# Nanobody mutations against a RelE/ParE family toxin

The target was a type II toxin-antitoxin system toxin of the RelE/ParE family, from Pseudomonadota.

Target sequence: MTRSVEFKPAAQGDIAVAFAWYEAQRTGLGAEFLRAIATARDQLAHSADRYPVTRGVFRWIKLRRFPYALHFDIVADGVRVHACLHFRQSPTRWPGA

The site comprised helical residues Q12, I15, F19, E23, A31, L34, R35, I37, A38, R41 and D42, strand residues V5 and F7, and loop residues T27 and G28.

Starting nanobody, numbered sequentially rather than by an antibody scheme: QVQLVESGGGLVQSGDSLRLSCTASGRPFSSILMGWYRQAPGKRRELVADISRNKYRTYADSVKGRFTISRDNTKDTVYLQMNSLKPEDTAVYYCNALVWVTFEPYWGKGTQVTVSS

Predicted structure:
Amino acid sequence: MTRSVEFKPAAQGDIAVAFAWYEAQRTGLGAEFLRAIATARDQLAHSADRYPVTRGVFRWIKLRRFPYALHFDIVADGVRVHACLHFRQSPTRWPGA
Amino acid sequence: QVQLVESGGGLVQSGDSLRLSCTASGRPFSSILMGWYRQAPGKRRELVADISRNKYRTYADSVKGRFTISRDNTKDTVYLQMNSLKPEDTAVYYCNALVWVTFEPYWGKGTQVTVSS
């Protein structure tokens, strides 16, 4: 049983910024970051409801090996990813804050 | 859906070269990361090389200096030039593409590369 996973424009922008930053740090690091995003997307498609609600309707999943989380909610038959935020970013920037 | 079409595999001798290619097609047609994985019998599928849309490249240690990955963004095609092939390079080689927006990985059906002594 899999859910569709939609990355909203704000999340796409967050990912693009992080990707560019990692590519500037070391060749290939951006690719590793994108693979972590793909792994998290797959986990959400299969198991989004395993991640508890933390604020309003929003949940988050930590990326493997990167200090980022995808912030998402679950709707009728899908998952909406609203943000990809670094752990040091203020909780007031989380969706629903 | 994205479809990946691989070509260029075959049987060669140790020391020979091969060039693999893989074209991604479908809608939307925007691959941010393309690459090659390989799987030998009894082993896990492993990354061989990948290349970002910006042409940043990653190689497995076992192929550095022998393999070169490249891409043509206008055709969404990725190439793997494999030089100085060794018997341990024998595997099924799988094309992989990560599409922007969905971040869903797509896989080709694989192409066999066999390197004899």

In the starting nanobody, CDR1 residues I32 and L33 lay against target L34 and A31, respectively. In CDR2, D50 formed a salt bridge with target R35, and Y56 met target E23 and T27. CDR3 contributed L98, W100, F103 and E104. All structures, and every gain, loss or lack of change described here, were computed rather than measured.

## Trial 1: Y56→S, L98→I and F103→L

The combination of Y56→S, L98→I and F103→L underperformed the starting design in silico. Binder Y56 had contacted target E23 and T27, L98 had contacted target L34 and A38, and F103 had rested against target F7, I15 and I37. The variant could not be placed reliably, and no mutation could be singled out. The starting design remained the running best.

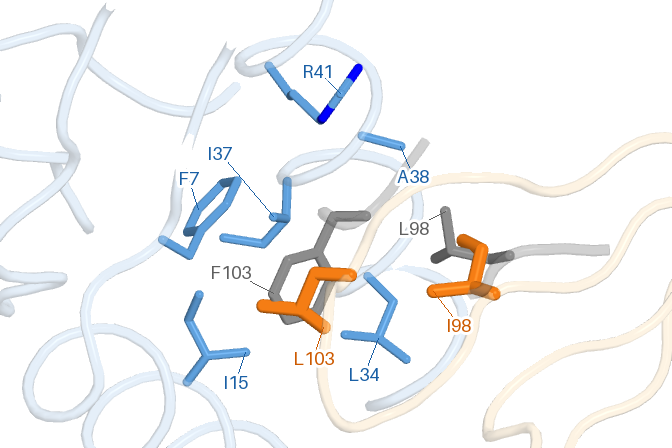
Binder F103→L and L98→I near target F7, I15, L34, I37, A38 and R41, with old side chains gray, new ones orange and target residues blue. Throughout, dashed lines are the polar contacts of just the one model drawn; a bond that most other predictions lack is treated as absent in the text.

## Trial 2: Y56→R

Y56→R was predicted to be deleterious and was dropped. Although arginine could in principle pair with target E23, no dependable binding mode emerged. A flexible, charged chain may have been a poor substitute for the flat ring that had covered target E23 and T27.

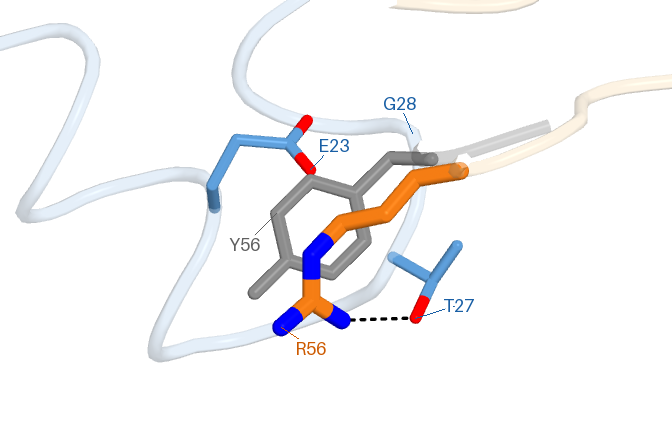
Binder Y56→R with target E23, T27 and G28.

## Trial 3: V101→S

V101→S, in CDR3, outperformed the running best in silico and was carried forward. Valine had only grazed target F7 and Q12, whereas serine formed a main-chain-to-main-chain hydrogen bond with F7. Binder W100 also gained contact with target I15, F103 reached target R41, and T102 made a backbone hydrogen bond to R41, although Y56 lost target T27. The smaller, unbranched residue probably let the loop settle closer to the target strand.

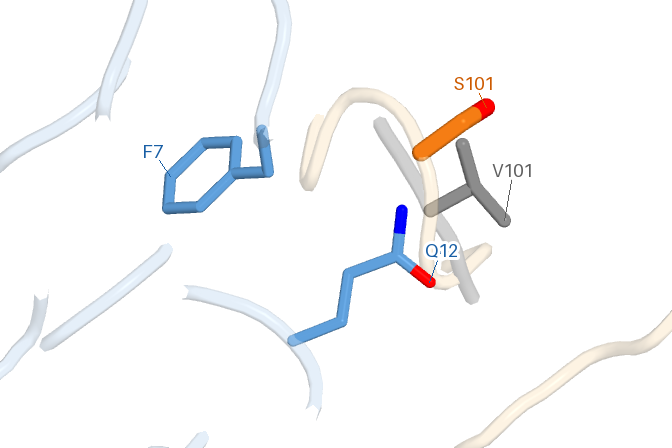
Binder V101→S with target F7 and Q12.

## Trial 4: L33→Y

With L33→Y, the nanobody underperformed in silico, so leucine was retained. It had fitted against target A31 and L34, while the tyrosine variant had no well-defined position on the target. The space beside this helix may have been too tight for an aromatic ring.

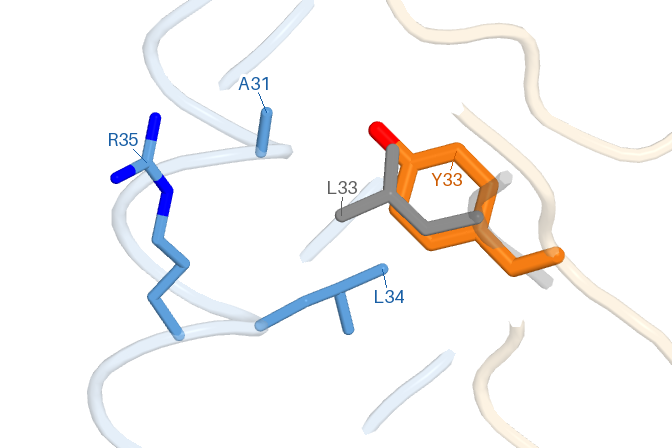
Binder L33→Y with target A31, L34 and R35.

## Trial 5: T58→S

T58→S, in CDR2, was predicted to be beneficial and joined the running best. Threonine had brushed target G28 and A31, and serine, lacking a methyl group, brushed only G28. These marginal contacts did not explain the gain.

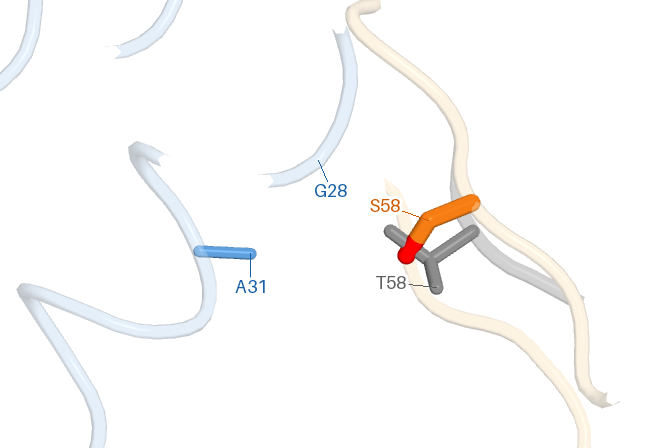
Binder T58→S with target G28 and A31.

## Trial 6: R57→T, W100→L and T102→N

Together, R57→T, W100→L and T102→N outperformed the running best by a wide margin in silico, and all three were kept. Binder position 57 still only skimmed target T27, and position 102 retained its backbone hydrogen bond to target R41. L100 kept tryptophan's contacts with target Q12 and I15 but gave up A16, while binder F103 gained target A38. A less bulky residue at 100 may have helped CDR3 seat itself, but the individual contributions were unresolved.

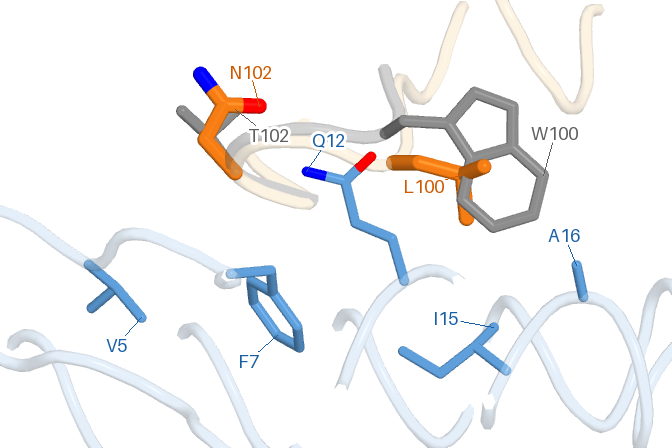
Binder W100→L and T102→N with target V5, F7, Q12, I15 and A16.

## Trial 7: F103→L

F103→L alone was predicted to be strongly deleterious and was discarded. Phenylalanine had spanned target F7, I15, L34, I37, A38 and R41. Leucine reached only F7, Q12 and I15, and binder L98 also lost target A38. Hydrophobicity alone seemed insufficient here: a broad ring was probably needed to bridge the strand and both helices.

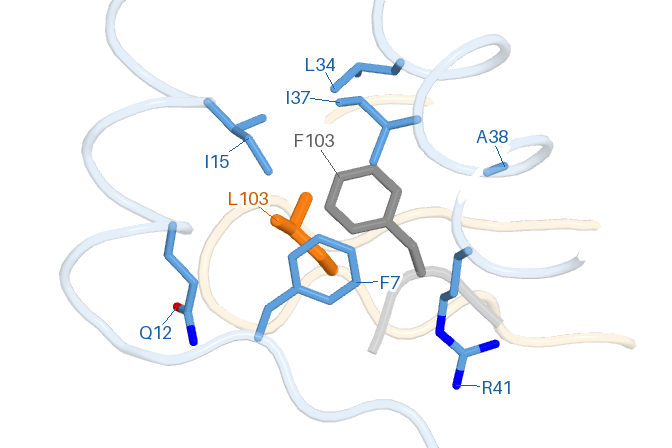
Binder F103→L with target F7, Q12, I15, L34, I37, A38 and R41.

## Trial 8: S31→I, S52→T and L98→I

A variant carrying S31→I, S52→T and L98→I underperformed markedly in silico and was set aside. Binder position 31 made no persistent contact with either side chain, and position 52 stayed against target F19. Whereas L98 had nestled against target L34 and A38, I98 only grazed R35 and A38. Binder L100 also lost target I15, and F103 lost target A38. Branching nearer the backbone at 98 may have disturbed the hydrophobic cluster, although that mutation was not isolated.

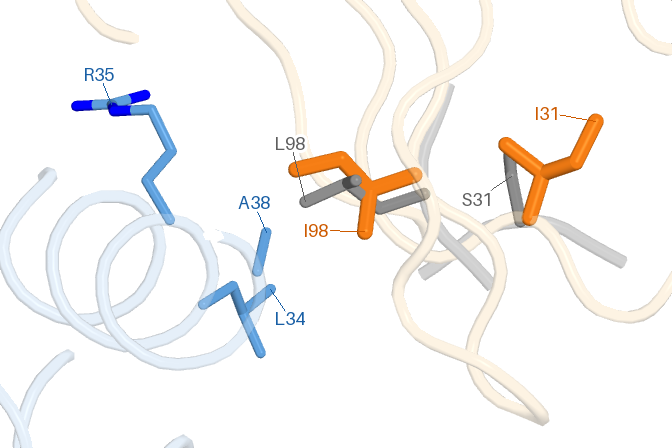
Binder L98→I and S31→I with target L34, R35 and A38.

## Trial 9: S52→T, Y56→R and L100→W

The predicted effect of S52→T, Y56→R and L100→W was strongly deleterious, and none was adopted. Binder T52 preserved the contact with target F19. R56 hydrogen-bonded to the backbone of target E23 but lost tyrosine's packing against F19 and E23. W100 met target A16 instead of Q12 and I15, and binder F103 lost target L34, A38 and R41. Tryptophan may have displaced CDR3, but Y56→R had already underperformed alone and could also have contributed.

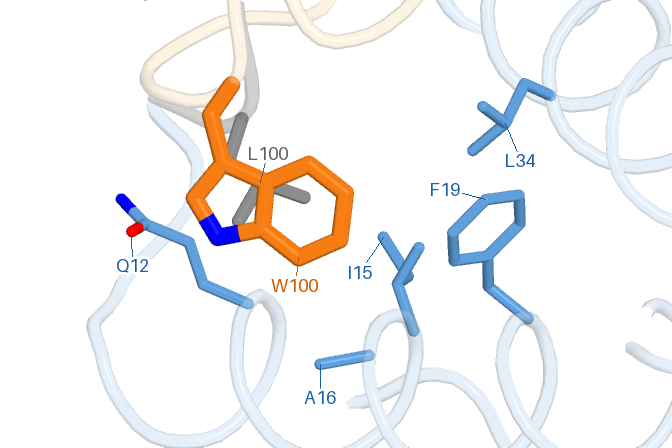
Binder L100→W with target Q12, I15, A16, F19 and L34.

## Trial 10: L33→I

L33→I underperformed in silico, leaving the running best unchanged. Leucine had by then been touching target A31, L34 and R35; isoleucine kept the first two but missed R35. Taken with the tyrosine result, this suggested that the position was sensitive to shape as well as size.

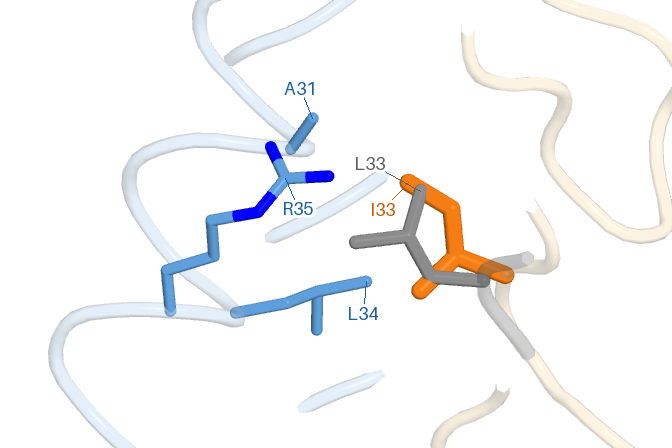
Binder L33→I with target A31, L34 and R35.

## Trial 11: F103→E

For F103→E, the prediction was strongly deleterious, and phenylalanine stayed. No reliable complex was obtained. Despite the nearby positive charge of target R41, a carboxylate would probably be costly to bury against target F7, I15, L34 and I37, and could not replace the ring's nonpolar surface.

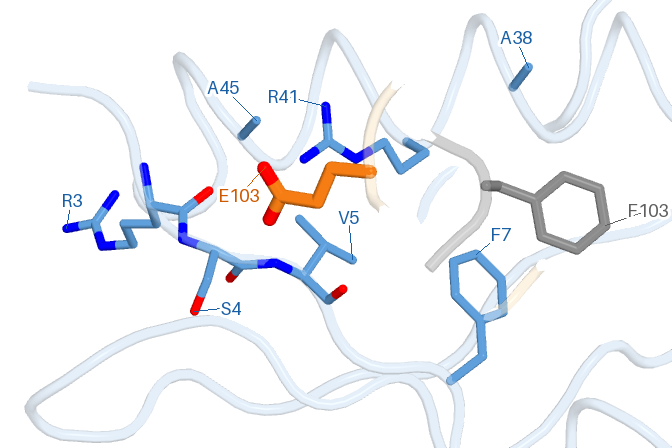
Binder F103→E, with the variant overlaid on the earlier design's pose, near target R3, S4, V5, F7, A38, R41 and A45.

## Trial 12: S52→T, S101→K and F103→L

Combining S52→T, S101→K and F103→L gave a design that underperformed substantially in silico and was not retained. Binder T52 added target E23 to its contact with F19, and K101 preserved the main-chain hydrogen bond with target F7. L103, however, kept only target F7 and I37 from phenylalanine's broad footprint. Since F103→L alone had been strongly deleterious, it could have accounted for the result, leaving the other mutations' effects uncertain.

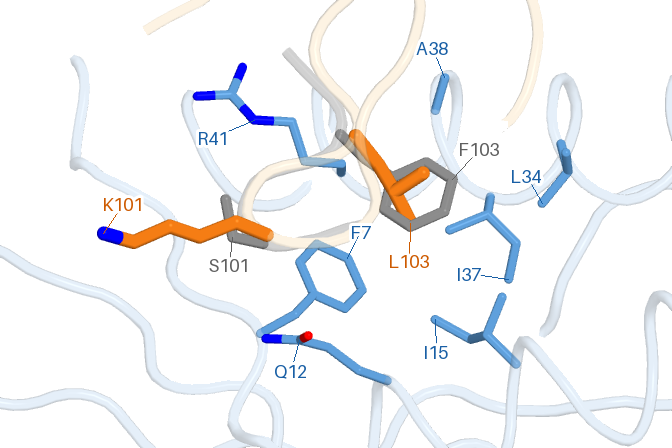
Binder F103→L and S101→K with target F7, Q12, I15, L34, I37, A38 and R41.

## Trial 13: L100→V

L100→V was predicted to be deleterious and was not carried forward. Valine maintained leucine's contact with target Q12 but lost I15, presumably because it was a carbon shorter. In this background, leucine appeared to offer enough reach without the bulk of tryptophan.

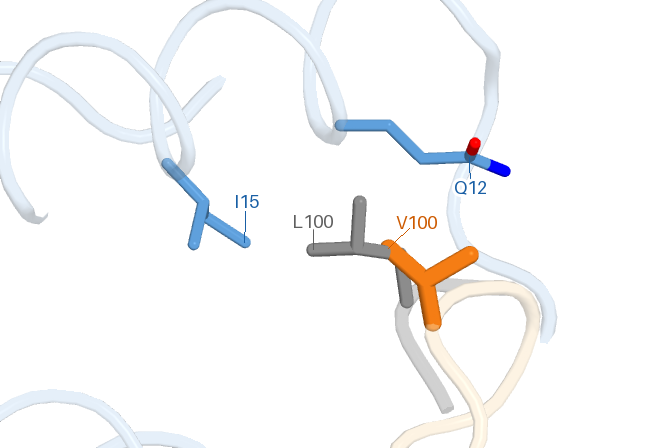
Binder L100→V with target Q12 and I15.

## Trial 14: F103→Y

F103→Y outperformed the running best in silico and replaced it. Tyrosine retained target F7, I15, L34, I37 and A38, gave up R41, and both touched and hydrogen-bonded to target Q12. Binder S101 exchanged its backbone hydrogen bond with target F7 for one with Q12, while L100 lost its close contacts with Q12 and I15. Keeping the ring while adding a polar group suited to glutamine apparently outweighed these losses.

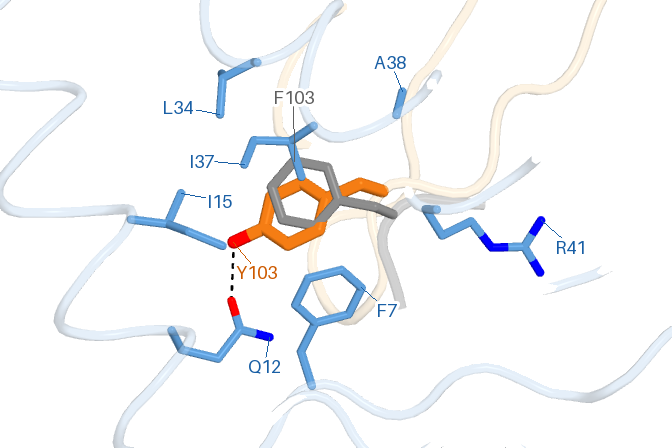
Binder F103→Y with target F7, Q12, I15, L34, I37, A38 and R41.

## Trial 15: L33→Y, Y56→F and L100→N

L33→Y, Y56→F and L100→N were jointly predicted to be strongly deleterious and were discarded. Beforehand, binder L33 had contacted target A31 and L34, Y56 had covered target F19 and E23, and L100 had only skimmed target Q12. The variant's placement was too uncertain to assign new contacts. L33→Y was a plausible contributor, having underperformed alone, but the other mutations could not be judged separately.

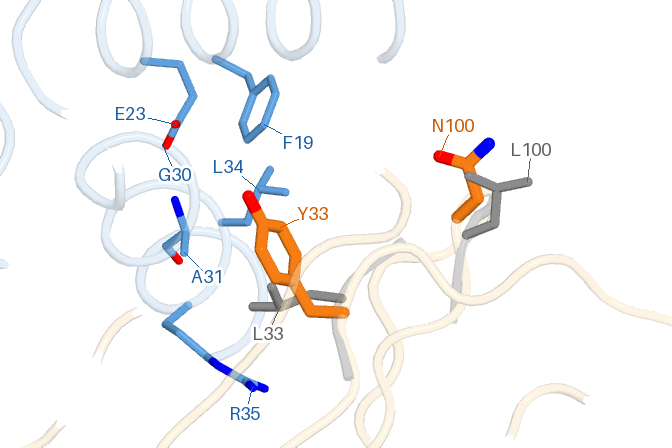
Binder L33→Y and L100→N with target F19, E23, G30, A31, L34 and R35.

## Trial 16: L33→W, T57→H and N102→M

The variant with L33→W, T57→H and N102→M greatly underperformed in silico, so the running best stood. No trustworthy binding mode was found. Binder T57 had only grazed target T27, and N102 had lightly touched target V5, F7, Q12 and R41, whereas L33 had fitted closely against target A31 and L34. Crowding by tryptophan would be consistent with the tyrosine results, but remained an inference.

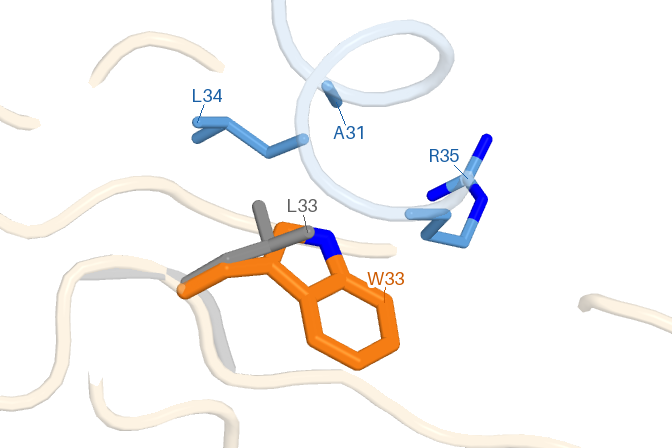
Binder L33→W, with the variant overlaid on the earlier design's pose, near target A31, L34 and R35.

## Final design and target preferences

The best design overall came from trial 14 and carried R57→T, T58→S, W100→L, V101→S, T102→N and F103→Y. It far outperformed the starting nanobody in silico, and its interface was predicted with confidence.

Final sequence: QVQLVESGGGLVQSGDSLRLSCTASGRPFSSILMGWYRQAPGKRRELVADISRNKYTSYADSVKGRFTISRDNTKDTVYLQMNSLKPEDTAVYYCNALVLSNYEPYWGKGTQVTVSS

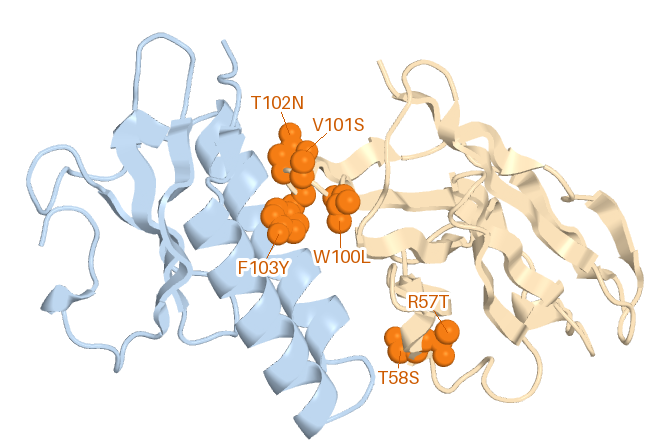
The whole final complex, with the target pale blue, the binder pale orange and side chains that differ from the start shown as orange spheres.

The predictions favored an aromatic ring at binder position 103, covering target F7, I15, L34, I37 and A38, with tyrosine adding a hydrogen bond to Q12. Around it, they favored leucine at 33 against target A31 and L34, tyrosine at 56 against target F19 and E23, and serine over valine at 101, where the backbone hydrogen-bonded to the target. Leucine was also present in the best design at 98, against target L34 and A38, and at 100, although the evidence for 98 came only from combined mutations and L100 ended with little contact.

Binder D50 and E104 formed salt bridges with target R35 and R41, respectively, while I32 met target L34 and P105 met target D42; none of these binder positions was varied. The predictions argued against leucine or glutamate at 103, aromatic bulk or isoleucine at 33, arginine at 56 and, at least alongside F103, valine at 100.